The binder covers a largely helical face of a bacterial HEPN domain-containing protein, where aromatic and aliphatic side chains lie among charged ones, bordered by loops. It is an 86-residue minibinder and meets this surface mainly with its third and fourth helices. Every structure and binding outcome here comes from computational prediction, not measurement.

Target sequence: MSQTEIRALLEKAKASLAAAQTLLREGYDDFAASRGYYAMFYVAEALLLALGHSYSKHAAVIAAFGREYAKTGVLDPKFHRLLLDAYRIRNVGDYEIGTPVPKEKAEDICHWAAEFIQAAETYLSKKSSSE

Starting binder: MSLYNRKLSKKEREELVNQMSEVAQELVQKYLKLIEKAESEDEYMDLFTEEVLKFIKLYKKGKVSEKDREIFKIIVRNLLREAKDE

Structure prediction before any mutation:
């Protein structure tokens, strides 16, 4: 049950990244950054669900990922910084009104999401094998 | 500051939408209904993404014009920011 939900979240992350890449190619840079952030967010949710944790708020997911995976060194600590950067850049909460997301920043978020998905899949595949 | 870079009033948004083709206007009206209907931010963003991808598909098929696309980009940014101003 939880393994099925973890896999579904990872597939949702990949779908969100694919959508972000389409949006980026078509010149919807703000929206691409937002979907790229969601791709990373779903990865963080999947990793936390692997520990039996889930949270209702975005800030709580980000903080818990930082505590359980980054601070511990289980995954490269950069992913917490990158997730937090993506959260701040998206046009859904913390991004400043009137300043568009630069195309280069949306590109960065898409690259961060791809790397984070790969790291999570590698980790979860390895954890599954040794348990 | 260009229209893309500033907040739009509801009236200004409606005036831009009125300049679009009928097909493009129908898509924008659907987005406005999604704002009213969605029960969470995450649900709203998923549905909104689906509608933007539909517009892109119509543009690629030649069903909407470059003028429609340029206005749509402004509207999408406006709607994306509105979802978070609550």
């Amino acid at each position: 049950m939880s393994q099925t939900e973890i896999r579904a979240l990872l597939e949702k992350a990949k779908a969100s990244l694919a959508a972000a890449q389409t949006l980026l190619r078509e010149g919807y840079d703000d929206f691409a950054a937002s979907r790229g952030y969601y791709a990373m967010f779903y990865v963080a949710e999947a990793l936390l669900l692997a520990l039996g944790h889930s949270y209702s708020k975005h800030a709580a997911v980000i903080a818990a990922f930082g505590r359980e995976y980054a601070k511990t060194g289980v995954l490269d600590p950069k992913f917490h910084r990158l997730l937090l950067d993506a959260y701040r850049i998206r046009n859904v909460g913390d991004y400043e009104i009137g300043t568009p997301v630069p195309k280069e920043k949306a590109e960065d978020i898409c690259h961060w999401a791809a790397e984070f998905i790969q790291a999570a899949e590698t980790y979860l595949s390895k954890k599954s094998s040794s348990e | 500051m260009s229209l893309y870079n500033r907040k739009l009033s509801k009236k200004e948004r409606e005036e831009l939408v009125n300049q679009m083709s009928e097909v493009a206007q129908e898509l924008v009206q659907k987005y406005l209904k999604l704002i009213e209907k969605a029960e969470s931010e995450d649900e709203y963003m998923d549905l909104f993404t689906e509608e933007v991808l539909k517009f892109i598909k119509l543009y690629k098929k030649g069903k909407v014009s470059e003028k429609d696309r340029e206005i749509f980009k402004i509207i999408v940014r406006n709607l994306l920011r509105e979802a978070k101003d609550e």

## Lysines 7 and 84

The binder's Lys7 has no steady target contact, while its Lys84 sits near the like-charged target Arg90. What do K7R and K84R do together?

Predicted affinity holds level, and the parent sequence stays. Arg7 only grazes target Tyr95, and Arg84 rests against target Arg90 and hydrogen-bonds to its backbone. Both edits keep the positive charge, which may be why little changes.

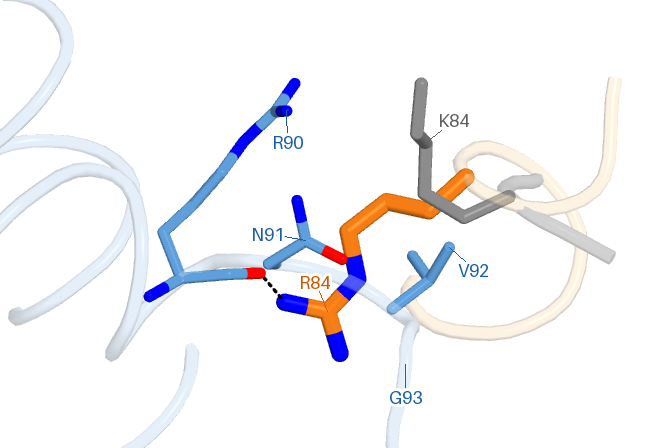
K84R beside target Arg90, Asn91 and Val92, with the old side chain gray, the new one orange and target residues blue. Dashes in these pictures mark polar contacts in a single prediction; the text counts only contacts that most of the models share.

## Tryptophan at 49

On the third helix, binder Thr49 lies against target Arg35 and hydrogen-bonds to it. How does T49W fare?

Predicted affinity falls steeply, and the mutant is dropped. Trp49 reaches target Ala19, Leu23 and Arg35, but the hydrogen bond disappears and binder Met45 loses touch with target Phe31. The large ring probably crowds a spot suited to a small polar group.

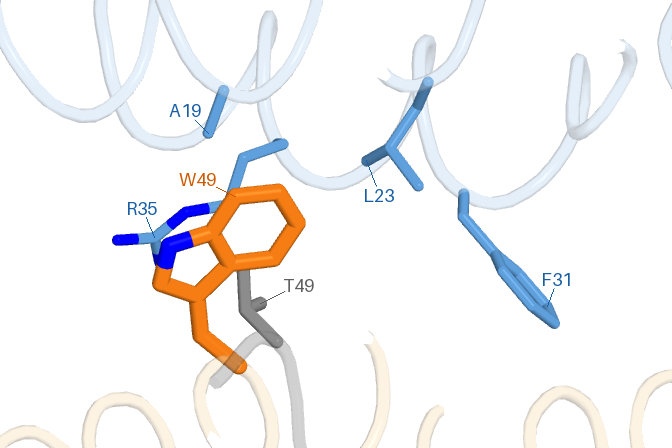
T49W with target Ala19, Leu23, Phe31 and Arg35.

## Leucine at 48

Binder Phe48, next door, leans on target Phe31. What happens when F48L removes its ring?

The edit is predicted to strengthen binding, and the mutant becomes the parent sequence. Leu48 still meets Phe31, while the hydrogen bond to target Tyr38 passes from binder Asp42 to Glu41. A smaller hydrophobic side chain may let the helix settle more comfortably, though the contacts alone do not explain the gain.

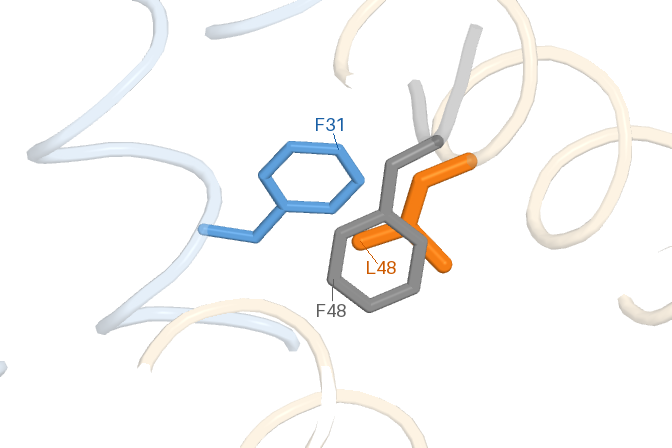
F48L beside target Phe31.

## Positions 49 and 60

Binder Thr49 now touches target Phe31, and binder Lys60 forms a salt bridge with target Glu26. Where do T49I and K60R lead?

They lead to a large fall in predicted affinity, and neither is kept. The binder shifts on the target, with Ile49 against target Leu23, Phe31 and Arg35. Arg60 keeps the bridge but approaches the like-charged target Arg25. That repulsion could contribute, as could a larger, nonpolar residue at 49.

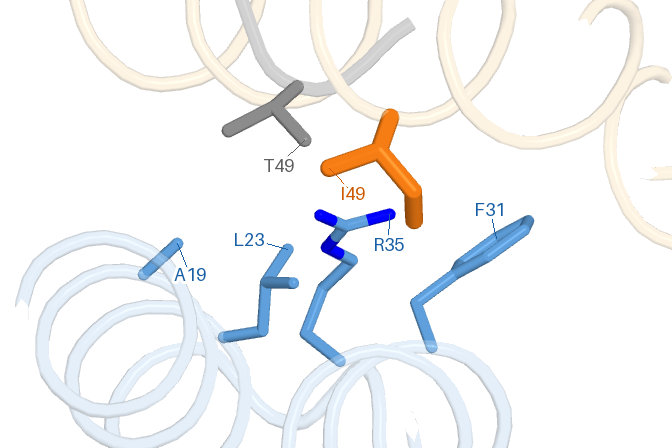
T49I among target Ala19, Leu23, Phe31 and Arg35.

## Positions 45 and 76

Binder Met45 lies across target Phe31, Arg35 and Tyr38, and Val76, on the binder's fourth helix, touches target Tyr28 and Phe31. What comes of M45H with V76A?

Predicted affinity rises, and both edits join the parent sequence. His45 hydrogen-bonds to target Ser34, retains a backbone hydrogen bond to Arg35, and rests on Tyr38 and Arg90. Ala76 touches only Phe31. Histidine offers both a flat ring and polar atoms, which seems to suit this mixed patch, and alanine may ease crowding. The credit belongs to the pair.

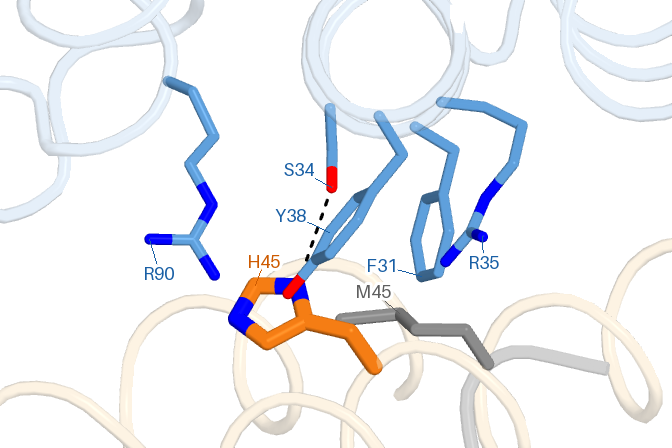
M45H with target Phe31, Ser34, Arg35, Tyr38 and Arg90.

## Acids at 41 and 85

Binder Glu41 makes a salt bridge with target Arg90, while binder Asp85 just brushes target Ile97. Do E41D and D85N matter?

Predicted affinity hardly moves, so the parent sequence stands. The shorter Asp41 only skims target Tyr38 and Arg90, and Asn85 has no steady partner. The lost bridge appears dispensable here.

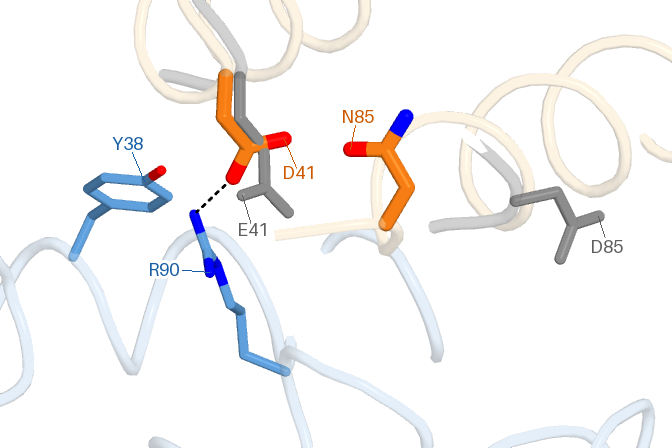
E41D and D85N, with the old binder laid onto the new pose and target Tyr38 and Arg90 drawn.

## Serine at 52

Binder Val52 sits among target Leu23, Tyr28 and Phe31. What is the effect of V52S?

This edit is predicted to weaken binding greatly and is discarded. Ser52 scarcely reaches Leu23 and Phe31. A small hydroxyl-bearing side chain probably leaves this hydrophobic hollow underfilled.

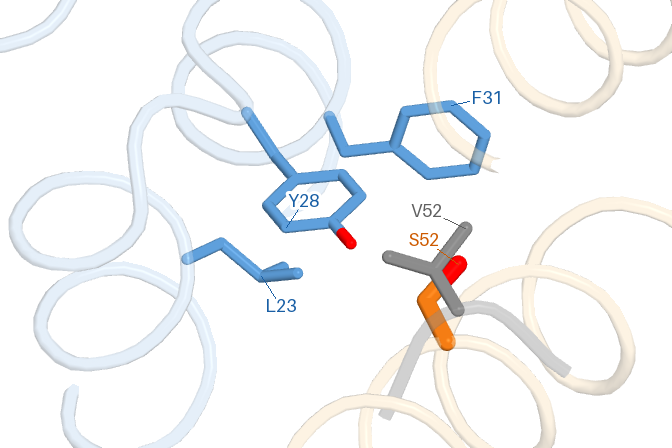
V52S amid target Leu23, Tyr28 and Phe31.

## Positions 42 and 76

Binder Asp42 hydrogen-bonds to target Tyr38 and His58, and binder Ala76 touches target Phe31. How do D42F and A76I compare with the parent sequence?

Predicted affinity falls, and the pair is set aside. Phe42 meets target Tyr38, Phe41, Tyr42 and His58 but cannot make aspartate's hydrogen bonds. Ile76 adds bulk without finding a new partner. Either change could be responsible.

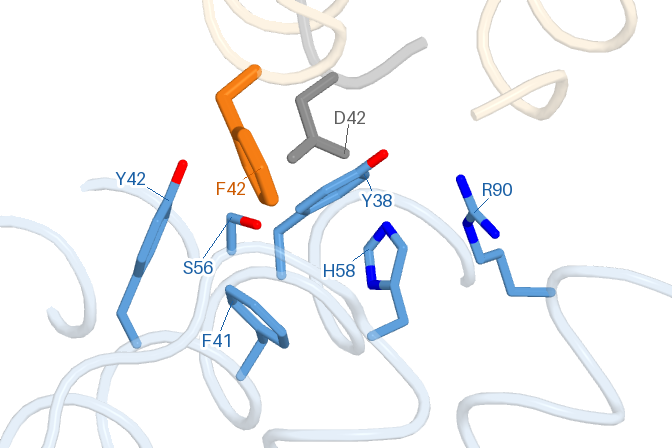
D42F near target Tyr38, Phe41, Tyr42 and His58.

## Positions 26 and 69

The binder's own Glu26 has no steady target contact, whereas its Arg69 hydrogen-bonds to the backbone of the target's Glu26. What follows from E26K and R69K?

Predicted affinity is about the same, and neither edit is retained. Lys26 stays clear of the target, and Lys69 only grazes target Glu26 and Tyr28. Both positions seem peripheral.

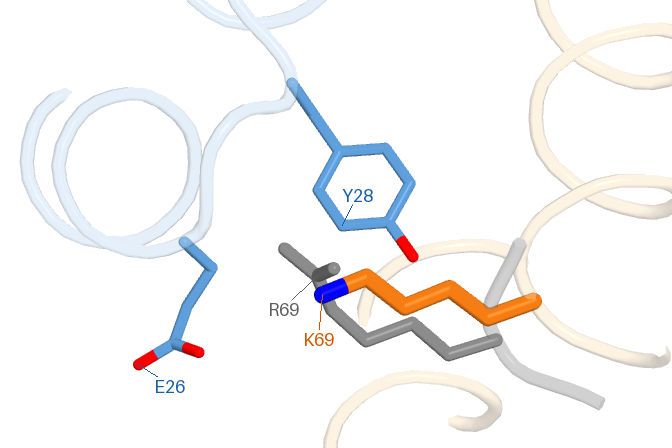
R69K beside target Glu26 and Tyr28.

## Positions 49 and 84

In this parent sequence, Thr49 hydrogen-bonds to target Arg35 and Lys84 rests on target Asn91. What do T49F and K84S bring?

Together they are predicted to weaken binding, so they are left behind. Ser84 still touches Asn91. Phe49 reaches target Ala19, Leu23 and Arg35 without the hydrogen bond, and binder Val52 loses contact with Leu23. Crowding at 49 would fit all three replacements, although only tryptophan is tested alone.

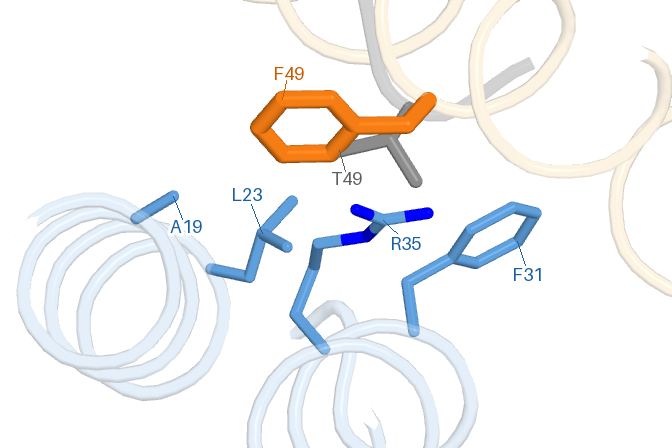
T49F with target Ala19, Leu23, Phe31 and Arg35.

## Arginines 69 and 77

Binder Arg77 forms a salt bridge with target Asp30, touches Pro100 and hydrogen-bonds to the backbone of Gly98 and Thr99. Binder Arg69 bonds to the target's Glu26 backbone. What if R69K and R77K replace both?

The parent sequence remains, as predicted affinity is essentially unchanged. Lys77 keeps the bridge but lets go of the loop, and Lys69 merely brushes target Tyr28. These backbone hydrogen bonds apparently add little.

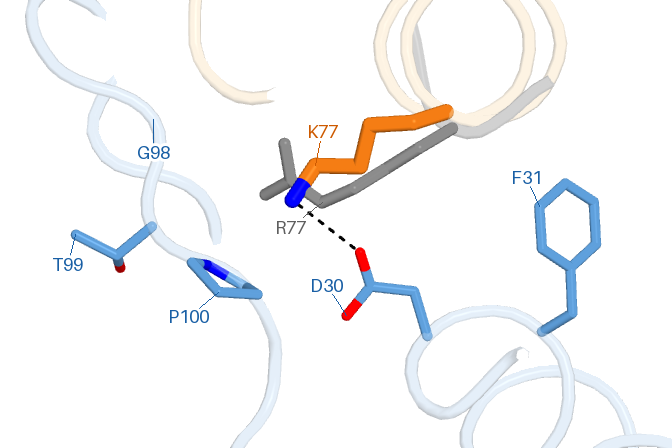
R77K with target Asp30 and the loop of Gly98, Thr99 and Pro100.

## The amino terminus

Binder Met1 has no steady contact with the target. Does M1Q make a difference?

Predicted affinity stays put, and the edit is not adopted. Gln1 finds no partner either, which likely explains the result.

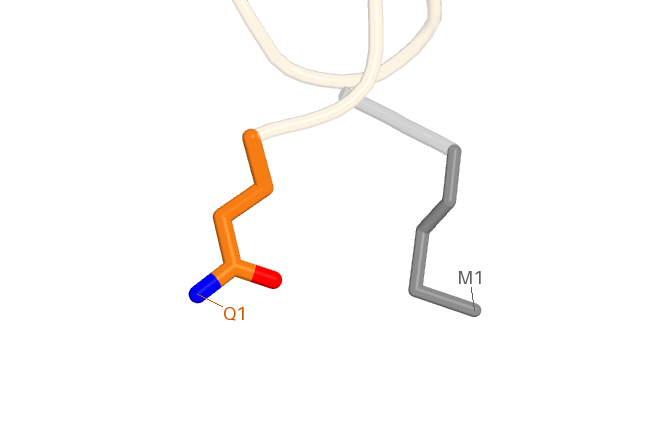
M1Q, with the old binder laid onto the new pose and no target residue close enough to draw.

## Positions 5 and 77

Binder Asn5 skims the target loop from Ile97 to Pro100, while binder Arg77 engages both that loop and target Asp30. How does the mutant with N5F and R77D do?

Its predicted affinity roughly matches that of the parent sequence, which stays. Phe5 lies against target Gly98, and Asp77 faces the like charge of Asp30. The contacts do not explain this tolerance: Phe5 may compensate, or the bridge may be worth little.

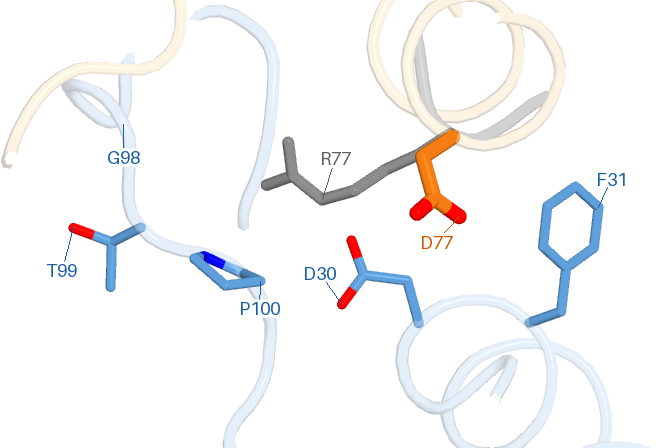
R77D near target Asp30, Gly98, Thr99 and Pro100.

## Lysine at 69

What does R69K do by itself, given binder Arg69's hydrogen bond to the target's Glu26 backbone?

It leaves predicted affinity level and is not carried forward. Lys69 makes only glancing contact with target Glu26 and Tyr28, so the bond looks unnecessary, as both paired mutants suggest.

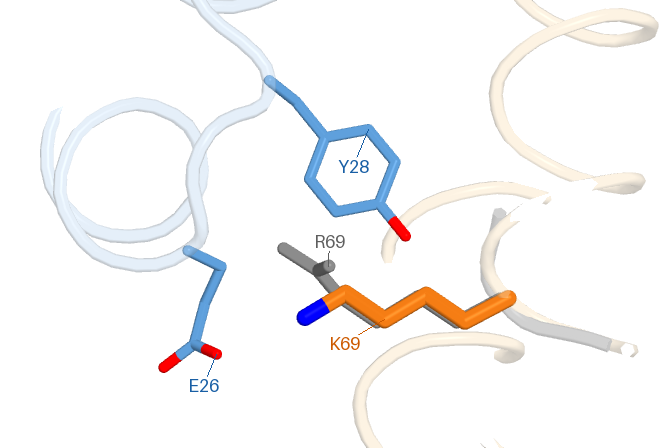
R69K with target Glu26 and Tyr28.

## Threonine at 21

Ser21 sits in a binder loop with no steady target contact. What does S21T change?

No real shift in affinity is predicted, and the parent sequence continues. Thr21 also stays off the target, so its extra methyl group presumably has nothing to act on.

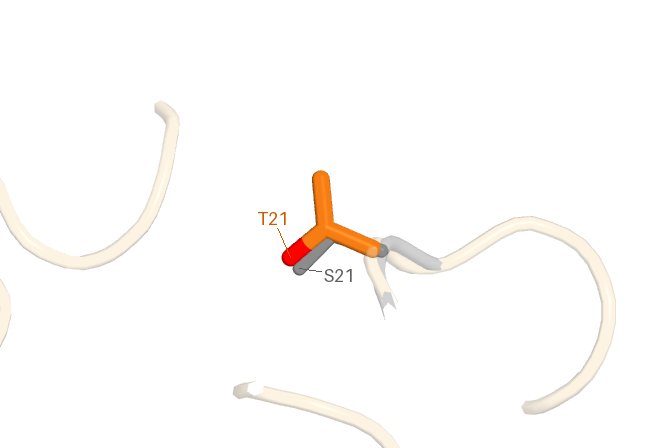
S21T, with no target residue near enough to draw.

## Positions 72 and 80

Binder Phe72 rests on target Tyr28, and binder Leu80 on target Asp30 and Phe31. What is the result of F72E with L80Y?

Predicted affinity falls sharply, and both edits are dropped. Glu72 hydrogen-bonds to Tyr28, while Tyr80 keeps leucine's partners, adds target Ser34 and bonds to the Arg90 backbone. Charge in place of hydrophobic cover at 72 is a plausible cause, as is bulk at 80; the new hydrogen bonds evidently do not make up the cost.

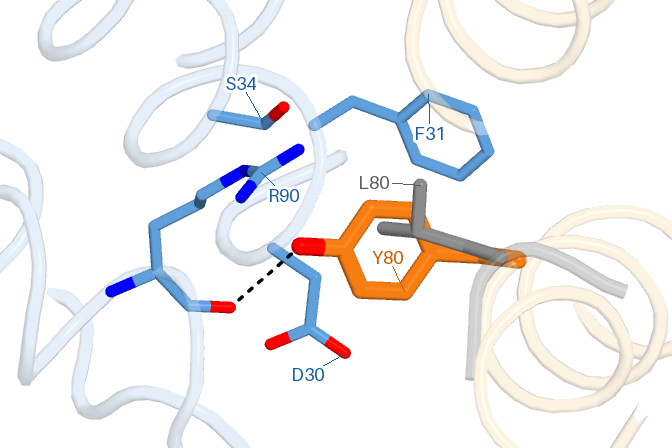
L80Y with target Asp30, Phe31, Ser34 and Arg90.

## Positions 52 and 60

Binder Val52 nestles against target Leu23, Tyr28 and Phe31, and binder Lys60 pairs with target Glu26. How do V52M and K60A turn out?

The pair is predicted to weaken binding and is not kept. Met52 has the same partners as valine, but binder Leu53 and Phe72 lose touch with target Leu23 and Tyr28, respectively. Ala60 forfeits the salt bridge. The longer methionine may displace its neighbors, though the missing bridge could matter too.

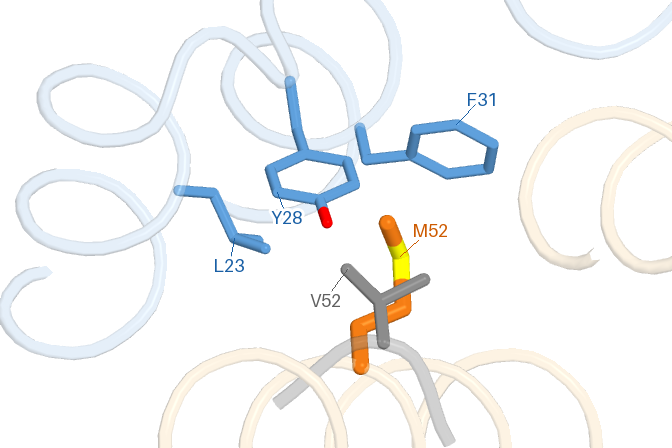
V52M among target Leu23, Tyr28 and Phe31.

## What the target wants

The best design carries F48L, M45H and V76A. Its predicted affinity is far above that of the starting binder, and its interface is modelled with confidence.

Final binder: MSLYNRKLSKKEREELVNQMSEVAQELVQKYLKLIEKAESEDEYHDLLTEEVLKFIKLYKKGKVSEKDREIFKIIARNLLREAKDE

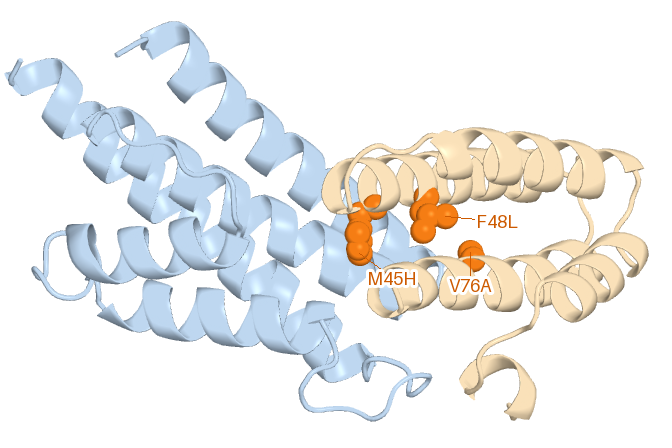
The whole final complex, with the target pale blue, the binder pale orange and the side chains that differ from the start as orange spheres.

The predictions favor well-fitted hydrophobic cover over target Leu23, Tyr28 and Phe31. On the binder, Val52 and Leu48 have the most direct support, while Phe72, Ala76 and Leu80 are supported only by paired edits. Next to this patch, they favor a small polar Thr49 facing target Arg35 and, again on paired evidence, His45 at target Ser34, Asp42 at target Tyr38 and His58, and Lys60 opposite target Glu26.

Binder positions 41, 69, 77 and 84 appear more forgiving, as do those away from the target. The predictions argue against enlarging position 49, making 52 small and polar, or combining charge at 72 with bulk at 80. On this surface, touching more target residues counts for less than fitting the space available.